Nanobody recognition of the PBPRA2144 RCK C-terminal domain

The target is the RCK C-terminal domain of the putative transport protein PBPRA2144 from Photobacterium profundum.

Target sequence: KEAEEFEVQNGHKKQNLHTLNVAIRNPNLNGLQLKDVPALAEGDIVCSRLKRGEKLHVPRPDTRIETNDLLHLVGAKHALEKARLVIGE

Starting nanobody, numbered sequentially along the chain: QVQLVESGGGLVQPGGSLRLSCAASGFTVYDADLYWVRQAPGKGPEWLSHMAAGVDETKYTDSVKGRFTISRDNAKNTLYLQMNSLKPDDTAVYYCVADLDWEEGRLYWGQGTQVTVSS

This is the structural model for those sequences.
Amino acid sequence: KEAEEFEVQNGHKKQNLHTLNVAIRNPNLNGLQLKDVPALAEGDIVCSRLKRGEKLHVPRPDTRIETNDLLHLVGAKHALEKARLVIGE
Amino acid sequence: QVQLVESGGGLVQPGGSLRLSCAASGFTVYDADLYWVRQAPGKGPEWLSHMAAGVDETKYTDSVKGRFTISRDNAKNTLYLQMNSLKPDDTAVYYCVADLDWEEGRLYWGQGTQVTVSS
């Protein structure tokens, strides 16, 4: 509840997208393409950045991920929380 | 100050087309991750399309693939959404959203423009 905000234009609740930076700690994901990670595909989540070591990339759906990659995710809070459980931290 | 102003919404018949515009100020659209998001009455936000900062990479949610096209005009500092083959289910307020610094985690929203698809 702490990170979820609604602000409604014209007096109704406002809907927000949320962001989350998550490191890949689940070894079963190592080497998969982003499009094949179920929690990301099912959750309607955009992965806008991938950081590997000191290098920052704009990933594509066919980009392969590695353990310890840092992903920047954008989506609804519920979807992001579910993705975090699958991916790692 | 960062500002996003949407325009181009309106009433259209099923099967019709609209082009939405998002005029940006306070930042350069080429340098930002940009999104189109819609919200129908009583529903949560649904991201539709993403234009990546610094490259010509785009992404679409399945419900709009093949019908909607995101683009940007760097000279006018404007983001567009071309919407074709519109359906009643596309009725919503459409927002453009900018992510200027992924490390800050802040999203900047426009005021929204209403799109209504009805006979």
């Amino acid at each position: 509840k702490e990170a979820e905000e609604f602000e409604v234009q014209n007096g109704h609740k406002k809907q927000n997208l949320h962001t989350l930076n998550v490191a890949i700690r689940n070894p079963n994901l190592n080497g998969l393409q982003l499009k094949d990670v179920p929690a990301l595909a099912e959750g309607d989540i955009v992965c806008s950045r991938l950081k590997r070591g000191e290098k920052l990339h704009v990933p594509r759906p066919d980009t392969r991920i590695e353990t310890n990659d840092l992903l920047h995710l954008v989506g609804a809070k519920h979807a992001l929380e579910k993705a975090r459980l699958v991916i790692g931290e | 100050q960062v500002q996003l102003v949407e325009s181009g919404g309106g009433l259209v018949q099923p099967g019709g087309s609209l082009r939405l515009s998002c005029a940006a100020s306070g930042f350069t659209v080429y340098d930002a991750d940009l999104y189109w998001v819609r919200q129908a009455p009583g529903k949560g936000p649904e991201w539709l399309s993403h234009m990546a900062a610094g490259v010509d990479e785009t992404k679409y949610t399945d419900s709009v693939k093949g019908r909607f096209t995101i683009s940007r005009d760097n000279a006018k500092n404007t983001l567009y959404l071309q919407m074709n083959s519109l359906k009643p289910d596309d009725t919503a307020v459409y927002y453009c959203v900018a992510d200027l610094d992924w490390e800050e985690g802040r999203l900047y929203w426009g005021q929204g423009t209403q799109v209504t698809v009805s006979s």

All structures and binding outcomes described here come from computation, and none has been measured.

The first design combines D33G in CDR1 with A53R in CDR2, and its predicted binding is much weaker than that of the start. D33 originally forms a salt bridge with target R49, while A53 only grazes target R49 and V58. The variant cannot be placed with confidence, but removing an acid and adding a positive charge beside the same arginine could turn attraction into repulsion. The starting nanobody remains the working design.

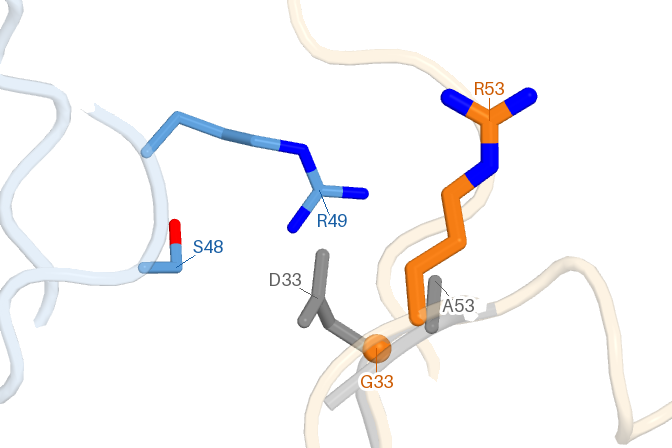
D33G and A53R laid onto the earlier pose near target S48 and R49, with old side chains gray, new ones orange and target residues blue. In every panel, a dashed line is a polar contact in that particular model; the description keeps to bonds found in a majority of the models.

With E57D and K59H, both in CDR2, predicted affinity is lower. In the working design, E57 lies against target R60 in a salt bridge, and K59 hydrogen-bonds to the backbone of target C47. Both replacements are shorter, but without a reliable model of the new complex, the contacts do not explain the loss.

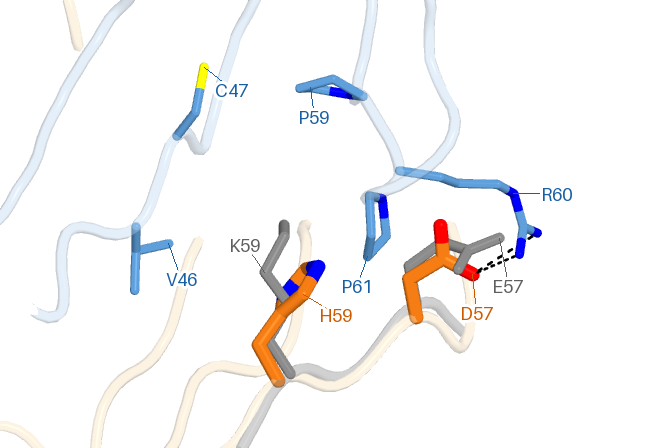
E57D and K59H near target V46, C47, P59 and R60.

D33Y together with H50R is predicted to diminish binding sharply. Tyrosine cannot reproduce the salt bridge to target R49, and arginine puts a long, charged side chain where H50 rests against target V46 and S48. No dependable binding mode emerges, and either mutation could be responsible.

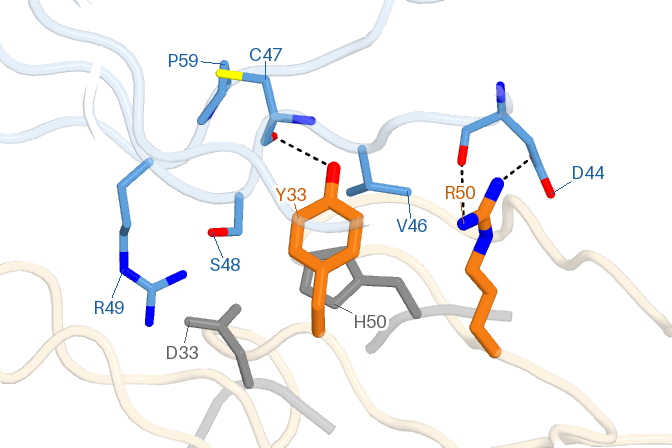
D33Y and H50R beside target V46, S48 and R49.

A design carrying D99L and L107E in CDR3 underperforms badly in silico. D99 hydrogen-bonds to target H72, which a leucine side chain cannot do, and L107 covers target L17 and T19, where burying a charge would probably be costly. The new contacts are uncertain, but both sites appear to receive unsuitable chemistry.

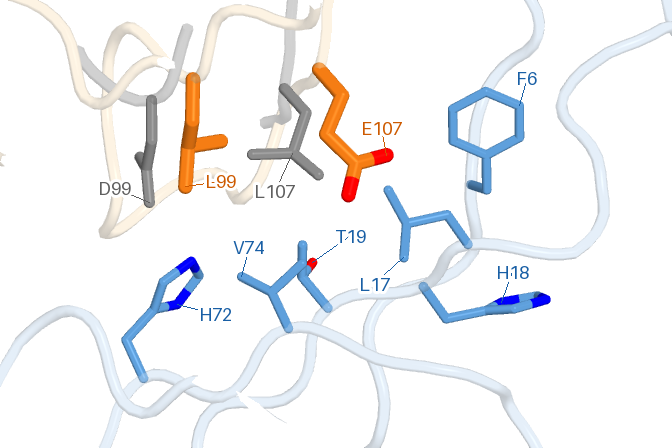
D99L and L107E with target L17, T19 and H72.

Pairing Y35L with L107T gives weaker predicted binding. Y35, in CDR1, lies against target V46 and V74, and L107 against target L17 and T19. Smaller side chains may cover these largely nonpolar patches less well, though the variant has no trustworthy structure to confirm it.

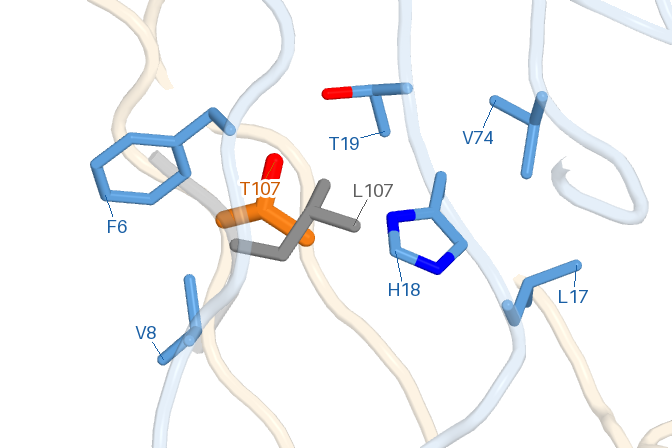
L107T near target L17, T19 and V74.

The CDR2 mutations H50M and V55M leave predicted affinity about the same. M50 keeps the histidine's contact with target S48 but loses V46, and M55 meets target V58 as valine did. Nearby, binder K59 gains contact with target V46 and moves its hydrogen bond from the backbone of target C47 to that of P59, while binder W47 loses a bond to the backbone of target D44. Gains and losses may cancel, and the start is still the working design.

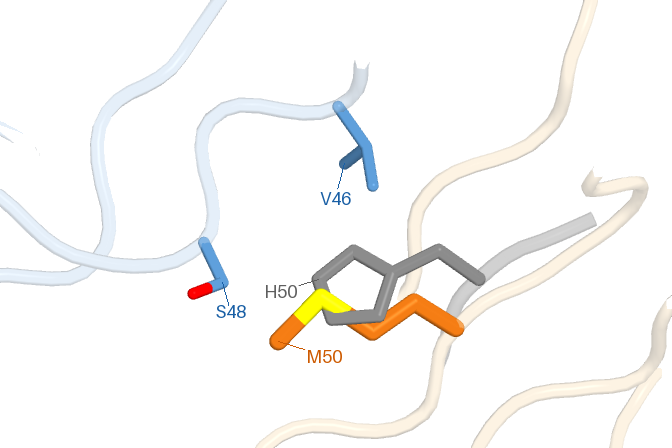
H50M beside target V46 and S48.

E57D in CDR2, with D99E and E104S in CDR3, is predicted to boost binding. D57 preserves the salt bridge to target R60 and now rests against target V58. E99 keeps the hydrogen bond to target H72 and also lies against that residue, perhaps because its extra methylene gives a closer fit. Position 104 has no lasting contact before or after. Elsewhere, binder W47 gains target I45, and binder K59 trades its bond to target C47 for contact with V46. No single mutation can be credited, and all three enter the working design.

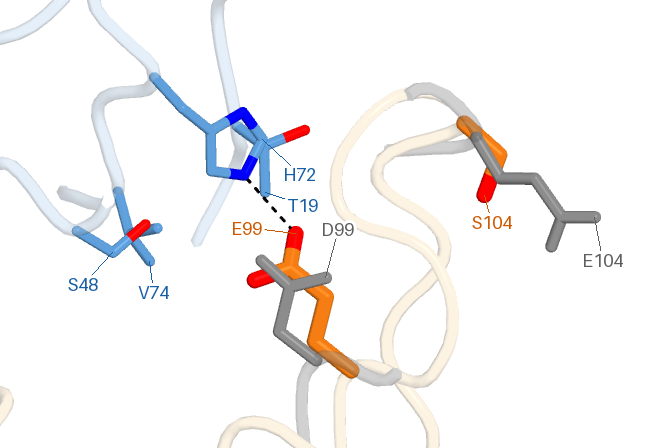
D99E and E104S with target T19, S48, H72 and V74.

The reversion D57E, joined by L100P and S104K in CDR3, performs on a par with the new working design in silico. Either acid at position 57 pairs with target R60 and touches V58, while positions 100 and 104 make no steady contact in either form. A few contacts lapse elsewhere, including that of binder W47 with target I45, at no evident net cost. These mutations are not kept.

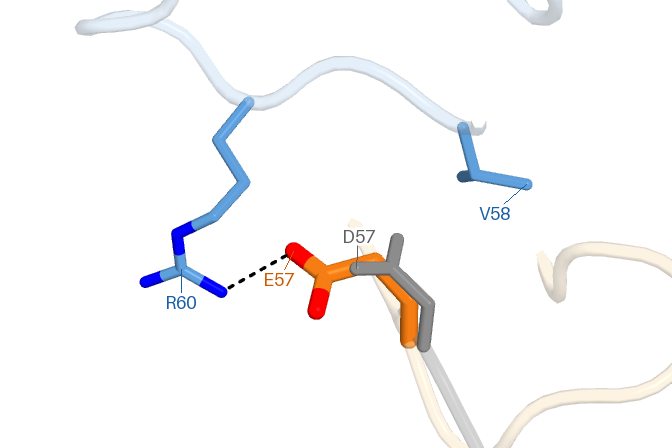
D57E beside target V58 and R60.

With D33E in CDR1 and W102M in CDR3, predicted binding is stronger. E33 retains the salt bridge to target R49 and also lies along that residue. M102 keeps the tryptophan's contacts with target R49, L56 and H72, gives up packing against L70 and N21, and redirects its backbone hydrogen bond from H72 to N21. Binder Y35 gains a hydrogen bond to target S48, and binder K59 gains one to that serine's backbone. A longer acid and a slimmer hydrophobic side chain may together seat the nanobody better on this strand. Both are carried forward.

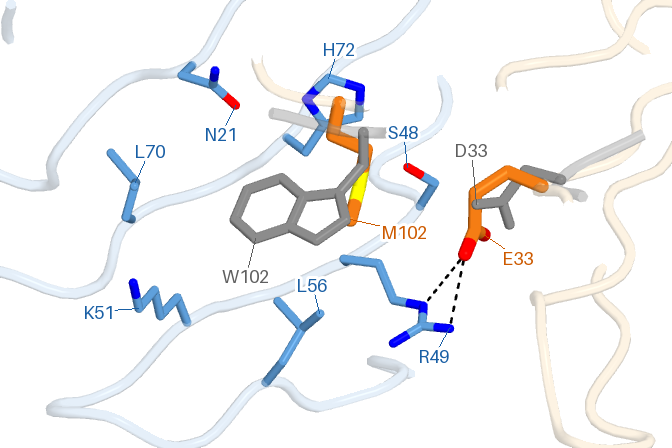
D33E and W102M among target N21, S48, R49, L56 and H72.

V55I in CDR2 plus G105L in CDR3 makes predicted affinity far lower. The original residues only brush the target, V55 at target V58 and G105 at target T19, and the variant finds no convincing placement, so contacts explain little. Glycine may permit a close approach or a loop shape that leucine cannot, although its effect is not isolated.

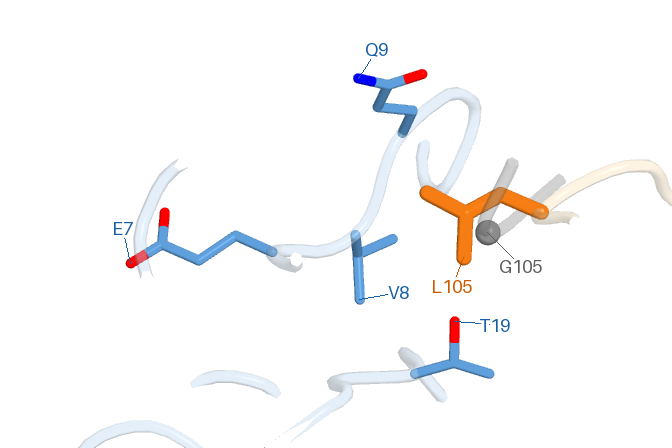
G105L near target E7, V8, Q9 and T19.

A design with E33D, D57G and M102Y underperforms by a wide margin in silico. D33 still pairs with target R49 but no longer lies along it, and G57 loses both target V58 and the salt bridge to R60. Y102 touches target L56 and H72 but not R49, and its backbone bond returns from N21 to H72. The nanobody shifts, and its Y35 and K59 lose their hydrogen bonds to target S48. Undoing the earlier gains while stripping position 57 plausibly accounts for the decline.

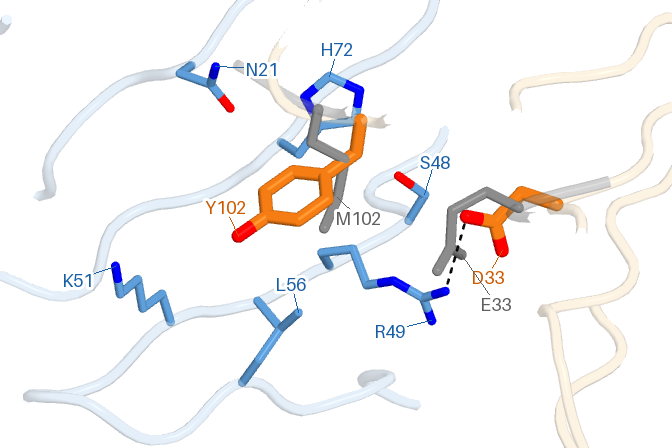
E33D and M102Y among target N21, S48, R49, L56 and H72.

K59H in CDR2 with R106E in CDR3 yields higher predicted affinity. Whereas K59 bonds to the backbone of target S48, H59 nestles against target V46 and S48 and bonds to the backbone of target P59, and the nanobody changes position. Residue 106 has no stable contact either way, though its charge reversal could act at a distance. Both mutations join the working design. It now contains D57 and H59, the pair that lowered predicted affinity in the starting nanobody, so their effect seems to depend on the surrounding sequence.

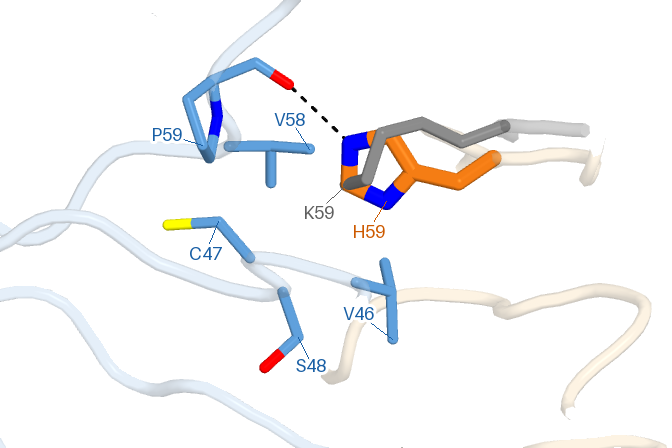
K59H beside target V46, C47, S48 and P59.

Y35R, D57N and Y108N are together predicted to diminish binding greatly. Y35 hydrogen-bonds to target S48 and lies against S48 and V74, a partly nonpolar site that probably accommodates arginine poorly. D57 at this stage touches target V58, and Y108 in CDR3 has no regular partner. The altered complex is too uncertain to apportion the loss.

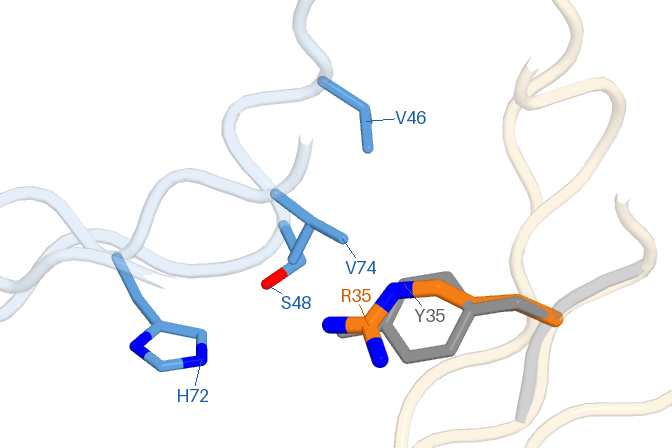
Y35R laid onto the earlier pose, with target V46, S48, H72 and V74.

For Y35S combined with M102E, predicted binding is much weaker. Serine keeps a hydroxyl but lacks the ring that reaches target S48 and V74. Glutamate at 102 might pair with target R49, yet it would also bring charge to the place where methionine meets target L56 and H72. These remain inferences, since no reliable arrangement is found.

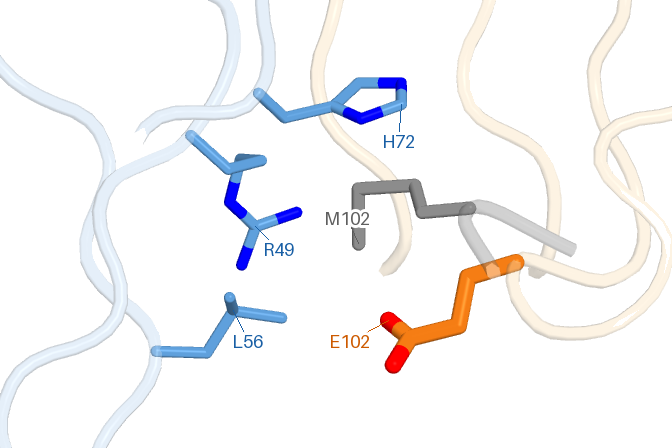
M102E near target R49, L56 and H72.

Y35F with the CDR2 mutation A52L gives far lower predicted affinity. Phenylalanine keeps the ring but cannot hydrogen-bond to target S48, and leucine may be too bulky where A52 sits against target R49. The variant's placement is unresolved, and the missing hydroxyl cannot be separated from possible crowding.

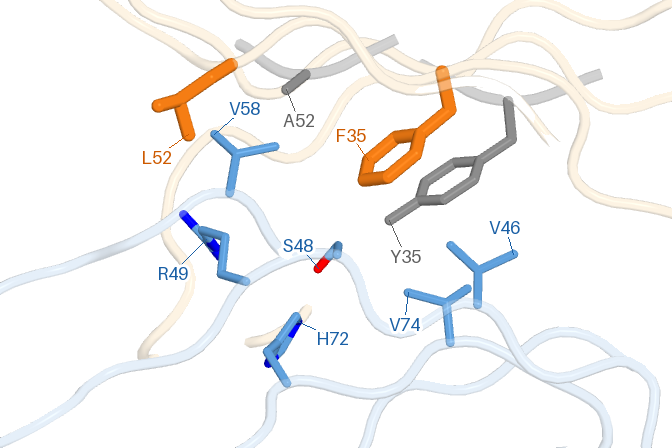
Y35F and A52L with target S48, R49, V58 and V74.

The combination of T58I, H59F and Y108V strongly underperforms in silico. F59 leaves target V46 and S48 for R60 and P61, and its side chain cannot bond to the backbone of target P59. The slight contact of binder T58 with target R60 disappears, position 108 stays disengaged, and as the nanobody moves, its A52 loses target R49. Loss of the histidine's interactions is a plausible cause, though it is not tested alone. The working design is unchanged.

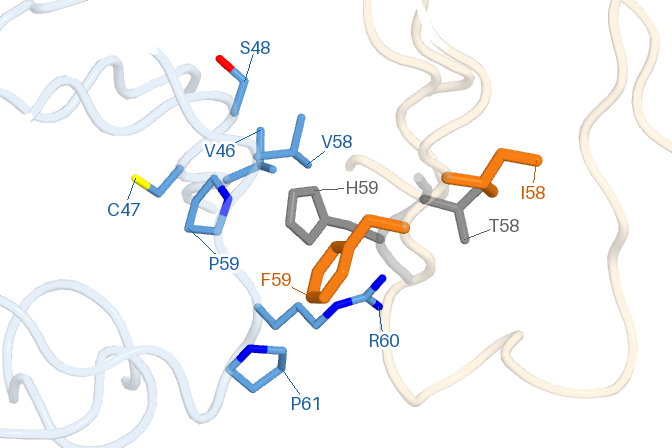
T58I and H59F near target V46, S48, P59, R60 and P61.

The best design overall carries D33E, E57D, K59H, D99E, W102M, E104S and R106E. Its predicted binding is much stronger than that of the start, and its interface is modelled with moderate confidence.

Final sequence: QVQLVESGGGLVQPGGSLRLSCAASGFTVYDAELYWVRQAPGKGPEWLSHMAAGVDDTHYTDSVKGRFTISRDNAKNTLYLQMNSLKPDDTAVYYCVAELDMESGELYWGQGTQVTVSS

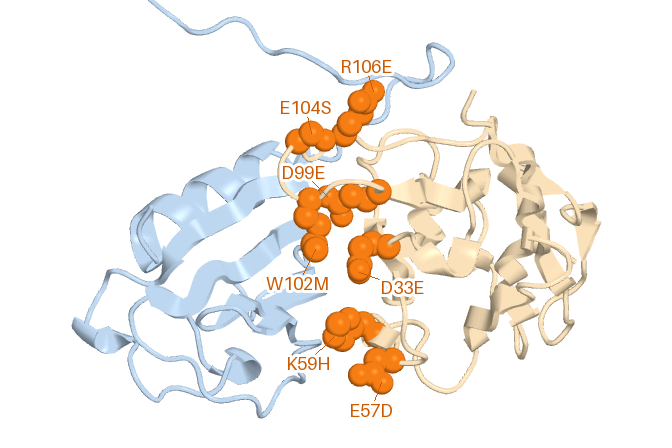
The final complex, with the target pale blue, the nanobody pale orange and side chains that differ from the start as orange spheres.

The predictions favor a binder that matches the polar groups on the target's strands while covering the nonpolar surface between them. Acids suit binder positions 33 and 99, facing target R49 and H72, and the best design has glutamate at both. Methionine at 102 spans target R49, L56 and H72 while its backbone bonds to N21. Around target S48, the favored residues are rings that can also hydrogen-bond, Y35 and H59, supported by H50. Position 57 accepts either acid near target V58 and R60, although the final model retains only the V58 contact.

Unchanged residues carry much of the remaining interface. Binder V37, L107 and W109 gather around target L17, binder W47 covers target I45 and V46, and the backbone of binder G105 bonds to target T19.

The predictions disfavor designs that remove the acids at 33, 57 or 99, replace Y35, put phenylalanine at 59, place glutamate at 102 or a polar residue at 107, enlarge A52 or G105, or add arginine at 50 or 53. Because every design changes several residues at once, these preferences are best read as properties of combinations.